The target is a globin from Croceicoccus naphthovorans.

Target sequence: MTTVREPTTPYEALGGADTFRRIVDRFYDLMDSEPRFAELRAMHAADLAPMREALASFLGGWAGGPRDWFEANPGRCMFSVHGEFPIDATTAGQWADAMKQAISEADMPSADLAAQLSQRLTAMARAMGAN

Starting binder sequence: SMSPKDLFRLGLYIALILSGEEDSEEIKEIVINMLEKSDNPYAKKTLKYFRQFLKAEKGSKKAKRLAYKIFKEFDRFALDEYYQ

All structures and binding outcomes here are computational predictions, and none has been measured.

## Step 1: Binder positions 4, 68 and 75

P4→N + Y68→I + D75→G comes out far behind the starting design in the prediction. Originally, binder P4 rests on target T8, Y68 lies against target F79 and M128, and D75 hydrogen-bonds to target W62. The variant has no reliable docked arrangement, so the edits cannot be judged individually.

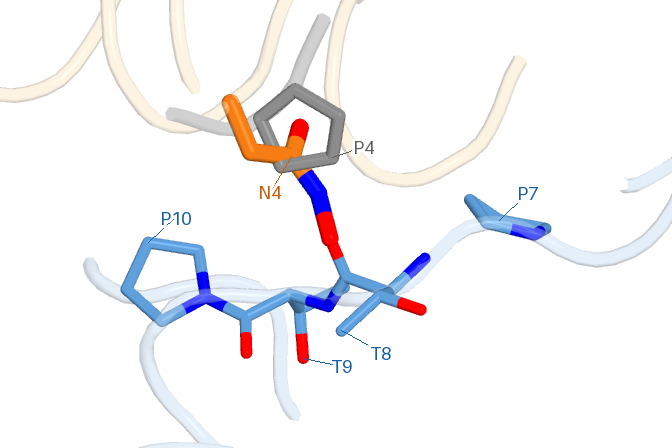
P4→N near target P7, T8, T9 and P10, with the old side chain gray, the new one orange and the target's residues blue. These views use one predicted model apiece and draw its polar contacts as dashes; the description keeps to bonds found in a majority of the models.

## Step 2: Binder positions 29, 70 and 75

E29→Q + I70→T + D75→G is predicted to impair binding severely, again leaving the binder's placement uncertain. Binder E29 and I70 have no persistent target contacts to lose. Suspicion falls on the recurring glycine, which removes a hydrogen-bonding side chain and may loosen helix 4, but it is not tested alone.

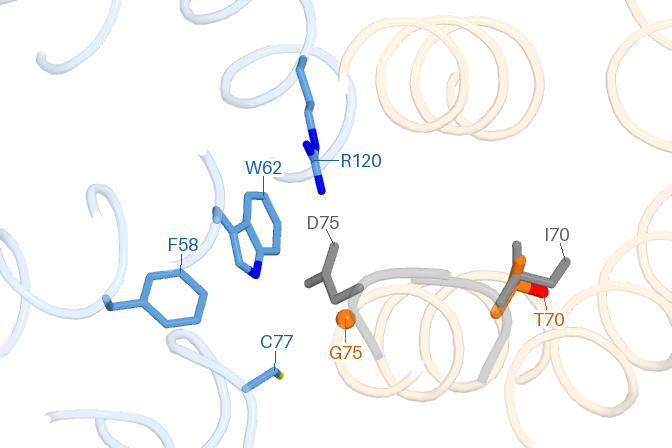
D75→G and I70→T with target F58, W62, C77 and R120.

## Step 3: Binder positions 8, 9 and 15

F8→R + R9→Q + A15→R is predicted to destabilize the complex greatly, and no dependable pose emerges. Binder F8 normally sits among target P10, W62, Q116, L117 and R120, while R9 and A15 only graze the target. Arginines at 8 and 15 plausibly suit this partly nonpolar surface poorly, especially beside the target's positive R120.

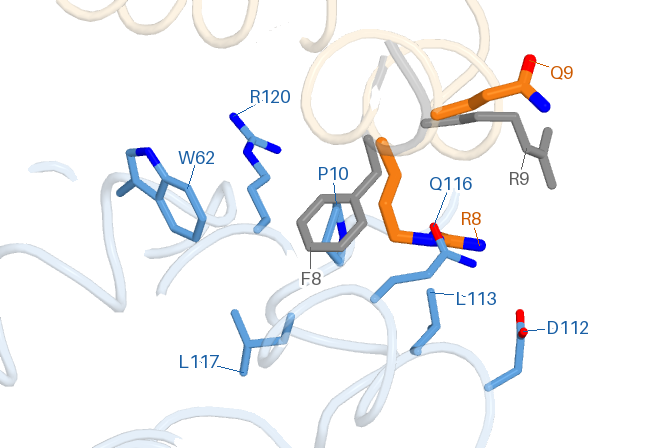
F8→R and R9→Q, laid onto the earlier design's pose, near target P10, W62, Q116, L117 and R120.

## Step 4: Binder positions 75, 78 and 79

With D75→T + A78→E + L79→Q, predicted binding is stronger. Binder T75 gives up the hydrogen bond to target W62, but E78 forms a salt bridge with target R120, which alanine could not. Binder Q79 trades leucine's contact with target F70 for hydrogen bonds to target R67 and the backbone of G61 and W62. These polar pairings probably outweigh the losses, though no edit can claim sole credit. All three carry forward into the current lead.

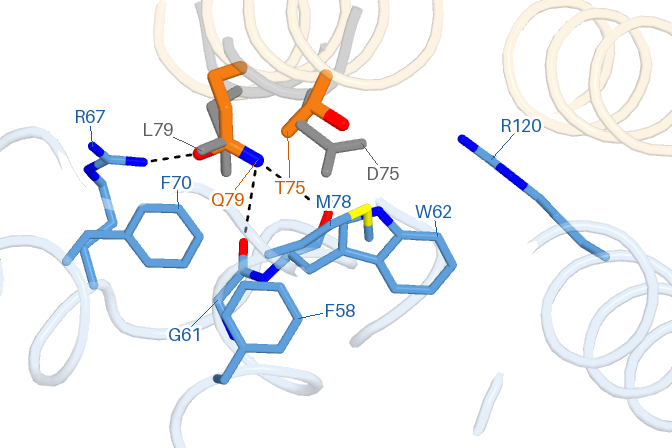
L79→Q and D75→T with target G61, W62, R67 and F70.

## Step 5: Binder positions 68, 71 and 79

Y68→F + F71→W + Q79→W falls far behind the current lead in the prediction. Binder F71 spans target F79, M124, A127 and M128, whereas tryptophan keeps only M124. Binder F68 loses target F79, and W79 leans on target R67 and F70 but retains only the hydrogen bond to G61. Larger rings apparently do not guarantee a closer fit.

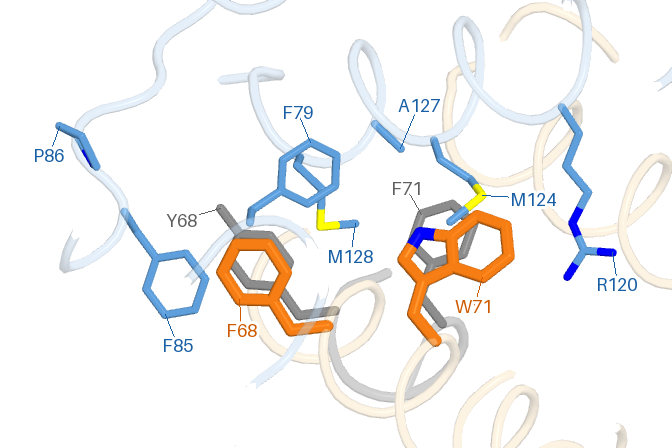
F71→W and Y68→F beside target F79, M124, A127 and M128.

## Step 6: Binder position 8

F8→L is predicted to impair binding. Leucine still meets target P10 but loses Q116, L117 and R120. Both side chains are hydrophobic, so the site seems to need the reach and broad face of a ring.

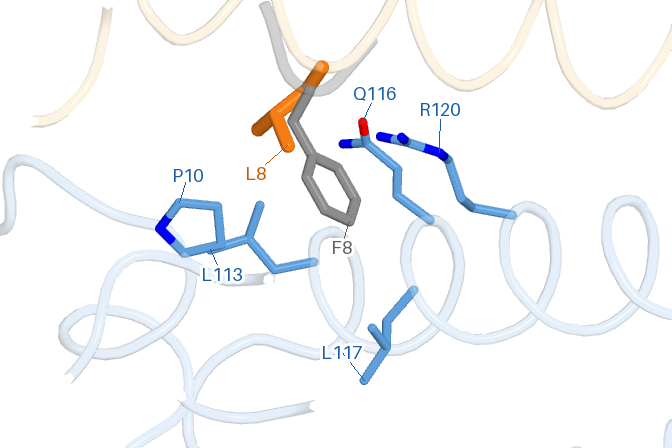
F8→L among target P10, Q116, L117 and R120.

## Step 7: Binder positions 12, 71 and 79

Predicted binding is much weaker with L12→M + F71→I + Q79→P, and the binder cannot be placed reliably. The edits disturb binder L12's seat on target Q116, Q119 and R120, along with the contacts of binder F71 and Q79. Proline cannot replace glutamine's hydrogen bonds and may also distort helix 4.

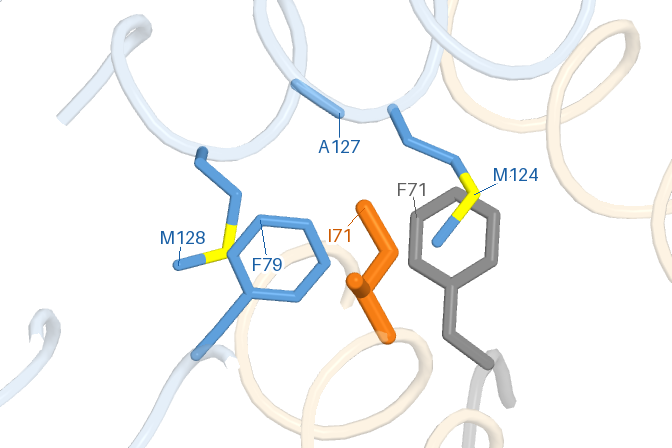
F71→I near target F79, M124, A127 and M128.

## Step 8: Binder position 82

Y82→K is predicted to destabilize the complex sharply. The tyrosine covers target T9, P10, A63 and G64. Lysine instead hydrogen-bonds to the backbone of target W62 and brings positive charge near target R67. Lost packing, perhaps compounded by repulsion, likely outweighs the new bond.

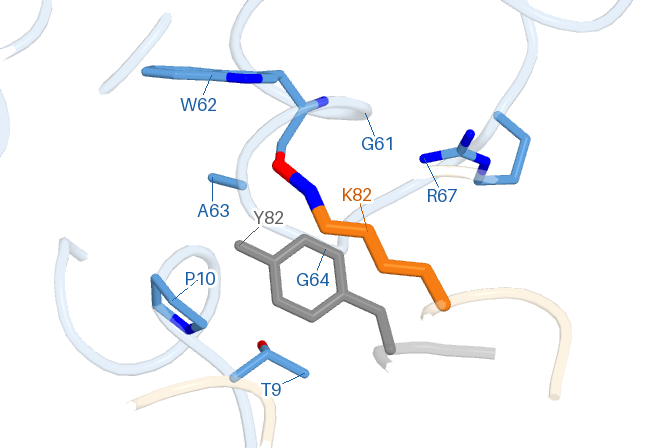
Y82→K with target T9, P10, W62, A63, G64 and R67.

## Step 9: Binder positions 18, 21 and 71

L18→A + E21→Q + F71→K comes out far behind in the prediction. The binder docks differently: its Q21 hydrogen-bonds to target S110 in place of the salt bridge to R126, K71 merely brushes target D112, Q116 and Q119, and A18 has no lasting contact. Neutralizing a paired charge while charging a hydrophobic contact may undermine the original pose.

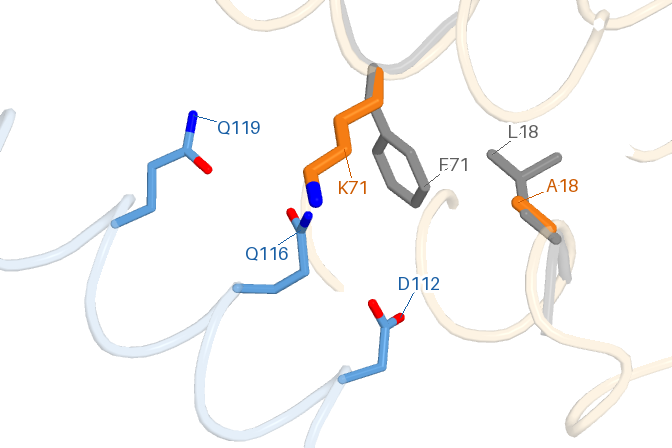
F71→K and L18→A near target D112, Q116 and Q119, with the old binder laid onto the new pose.

## Step 10: Binder positions 8, 9 and 82

F8→H + R9→V + Y82→N makes predicted binding much weaker. Binder H8 keeps only target Q116, while V9 and N82 have no steady partners. Binder E21 also loses its salt bridge. Small gains elsewhere apparently cannot compensate for replacing two large aromatic groups with smaller, polar ones.

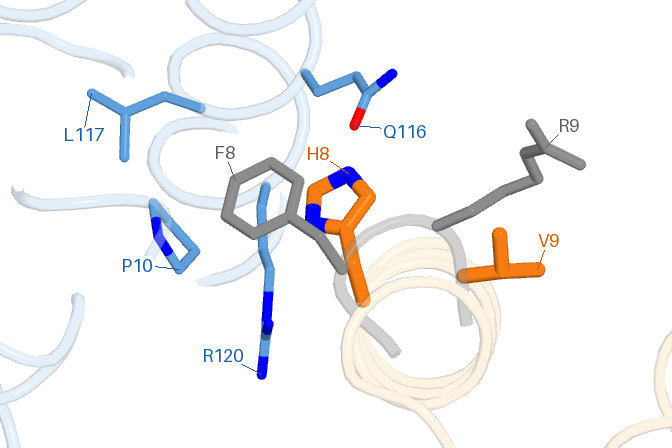
F8→H and R9→V near target P10, Q116, L117 and R120.

## Step 11: Binder position 82

Y82→A is predicted to impair binding heavily. Alanine reaches none of the tyrosine's partners, and binder K64 and Q79 lose hydrogen bonds to the backbone of target M128 and G61, respectively. With no charge introduced, this suggests that losing the ring is enough to explain much of the cost in step 8.

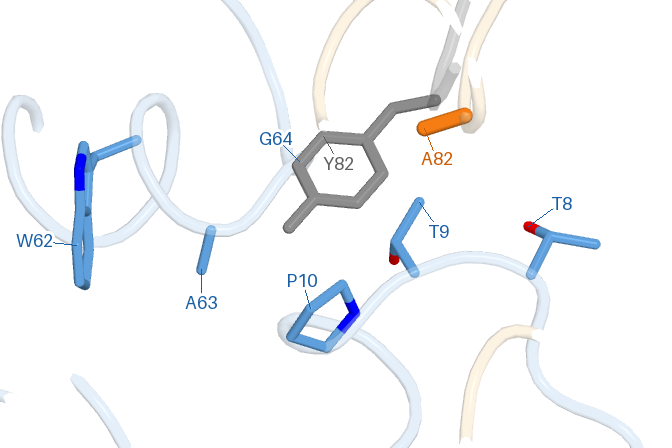
Y82→A beside target T9, P10, A63 and G64.

## Step 12: Binder positions 8, 68 and 75

F8→W + Y68→R + T75→G comes out behind in the prediction. Binder W8 gains target W62 but loses Q116, R68 retains target F79 and M128, and G75 makes no steady contact. Contacts alone do not explain the decline, although added charge or helix flexibility might. Glycine at 75 evidently need not abolish the modelled pose.

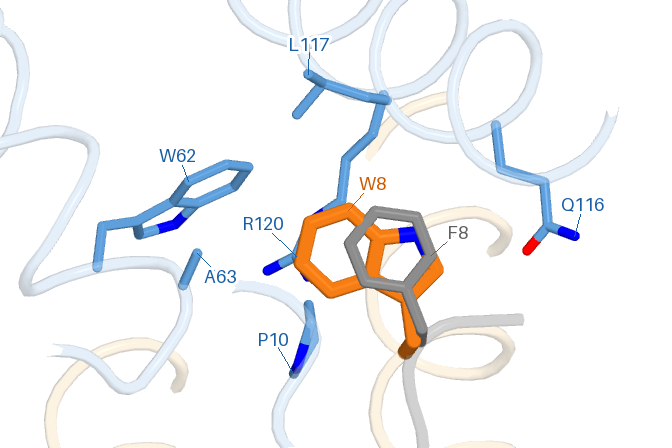
F8→W among target P10, W62, Q116, L117 and R120.

## Step 13: Binder positions 71, 74 and 82

F71→Y + F74→Y + Y82→L is predicted to destabilize the complex substantially. Binder Y71 loses target F79, Y74 remains marginal beside target R120, and L82 only skims target W62, A63 and G64. Given steps 8 and 11, removing the ring at 82 is a likely contributor.

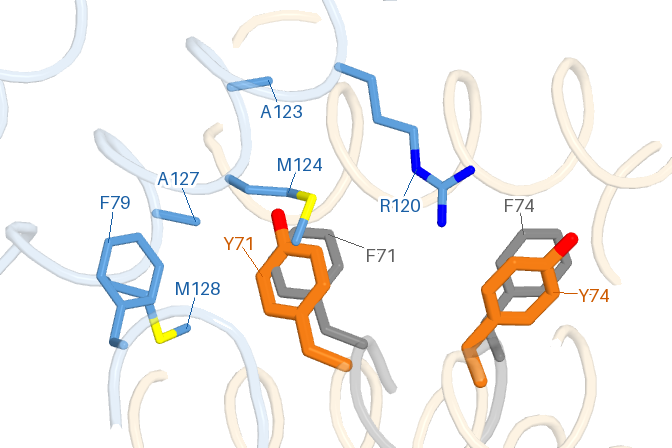
F71→Y and F74→Y with target F79, R120, M124, A127 and M128.

## Step 14: Binder position 71

F71→L leaves predicted binding essentially unchanged, and the current lead keeps F71. Leucine retains target M128 while losing F79, M124 and A127. A suitably shaped nonpolar group may suffice here, so lost contacts at this position need not explain the earlier setbacks.

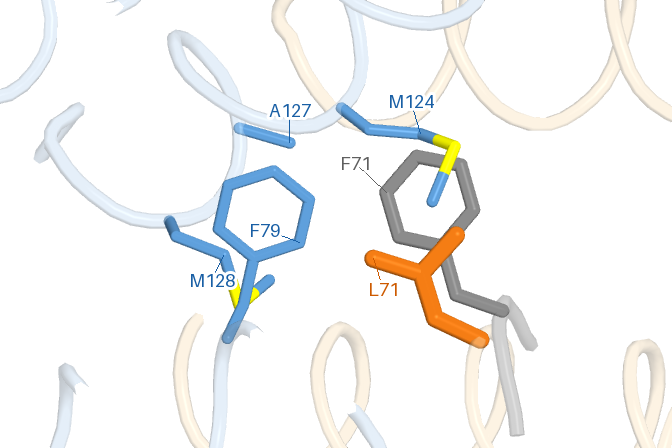
F71→L beside target F79, M124, A127 and M128.

## Step 15: Binder positions 15, 18 and 68

For A15→Q + L18→I + Y68→F, predicted binding is far weaker. Binder Q15 exchanges contact with target A123 for a hydrogen bond to R120, and I18 settles against target A127. Binder F68 loses target F79, and K64 loses its bond to the backbone of target M128. This mixed exchange does not readily explain so large a drop.

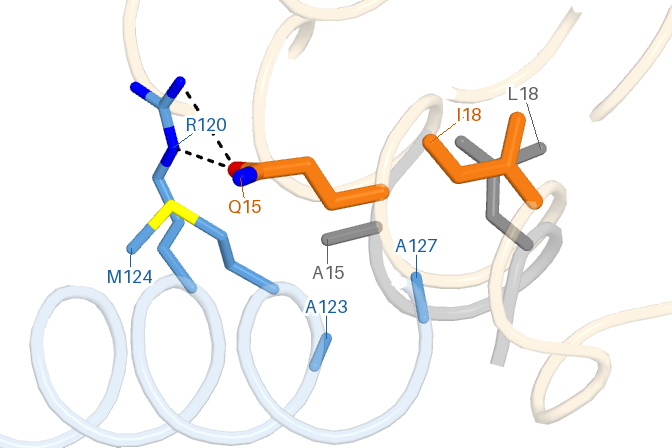
A15→Q and L18→I near target R120, A123, M124 and A127.

## Step 16: Binder positions 4, 8 and 83

P4→A + F8→L + Y83→A is predicted to impair binding. Binder A4 only grazes target T8 and T9, and L8 again keeps just target P10. Binder A83 forfeits tyrosine's packing on target G64 and R67 and its hydrogen bonds to the G64 and G65 backbone. Since F8→L alone is unfavorable, the cost of the other edits is unclear.

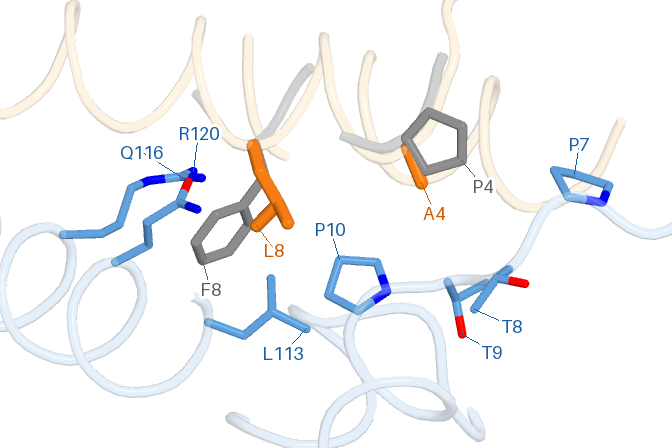
F8→L and P4→A with target T8, T9, P10 and Q116.

## Step 17: Binder positions 8, 68 and 83

F8→W + Y68→I + Y83→H comes out about level in the prediction and is not carried forward. Binder W8 keeps phenylalanine's partners and adds target W62 and A63. Binder I68 holds only target M128, and H83 only target R67. Gains may offset losses, or each edit may simply be tolerated.

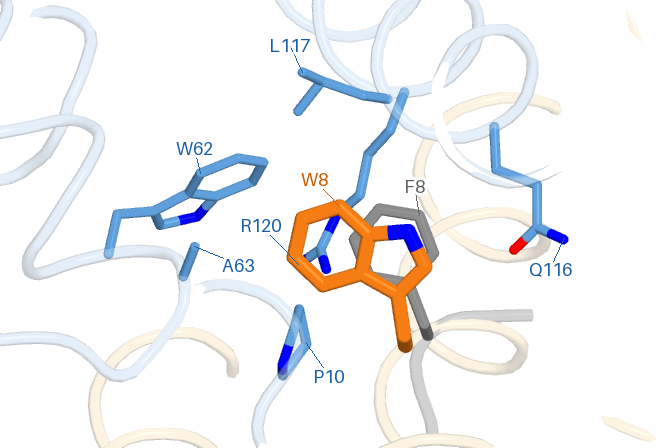
F8→W with target P10, W62, A63, Q116, L117 and R120.

## Step 18: Binder position 16

L16→G is predicted to destabilize the complex greatly. Both residues make only slight contact with target A123, so direct contacts offer little explanation. Glycine may weaken helix 1 or the binder's internal packing. Farther away, binder K64 loses its bond to the backbone of target M128.

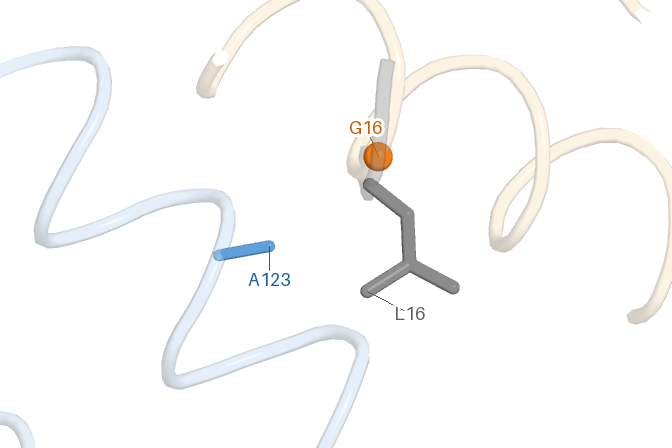
L16→G near target A123.

## Step 19: Binder position 5

K5→F is predicted to improve binding and is kept. Lysine has no persistent target partner, whereas phenylalanine nestles against target T8, T9, P10, A13 and L113. Neighboring binder F8 gains target L113 while releasing R120. Covering this largely nonpolar patch probably accounts for the gain.

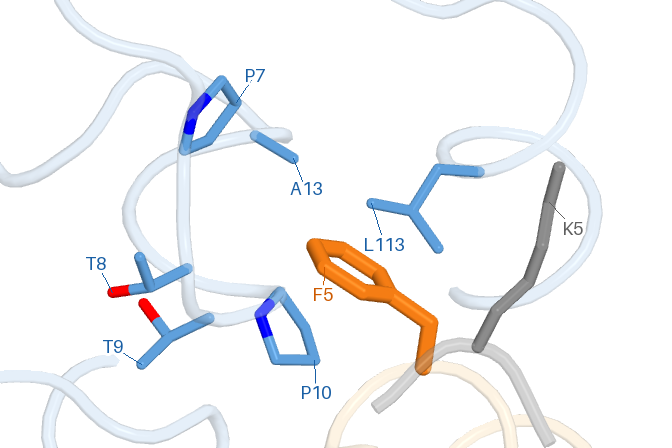
K5→F among target T8, T9, P10, A13 and L113.

## The final design

The best design overall carries K5→F + D75→T + A78→E + L79→Q. It comes out far ahead of the start in the prediction, with a confidently modelled interface.

Final binder sequence: SMSPFDLFRLGLYIALILSGEEDSEEIKEIVINMLEKSDNPYAKKTLKYFRQFLKAEKGSKKAKRLAYKIFKEFTRFEQDEYYQ

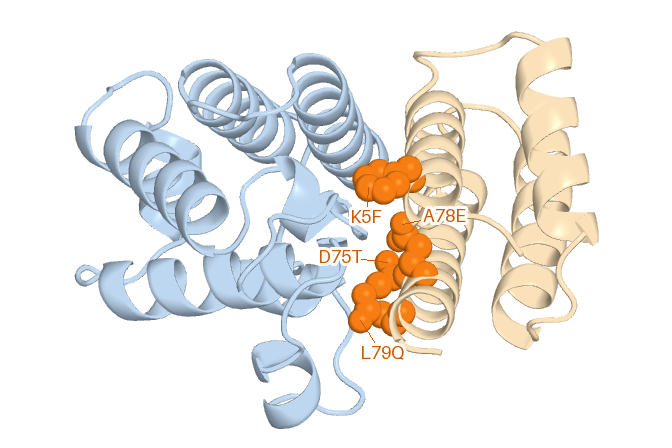
The final complex, with the target pale blue, the binder pale orange and the side chains that differ from the start as orange spheres.

## What this target wants

The predictions favor aromatic side chains around target P10: phenylalanine at binder position 5, phenylalanine or possibly tryptophan at 8, and tyrosine at 82. Single edits support each of these positions. Binder position 71 accepts phenylalanine or leucine against target M128, with Y68 packing nearby.

Polar partners complete the modelled interface. Binder E21 and E78 pair with target R126 and R120, Q79 bonds to target R67 and the G61 backbone, and K64 and Y83 bond to the target's backbone. Binder L12 adds packing along target Q116, Q119 and R120. None of these roles is tested in isolation.

The predictions argue against shrinking the rings at binder positions 8 and 82, and against glycine at 16, where leucine matters despite its slight target contact. More tentatively, they discourage proline within helix 4 and positive charge facing the target's arginines or nonpolar patches.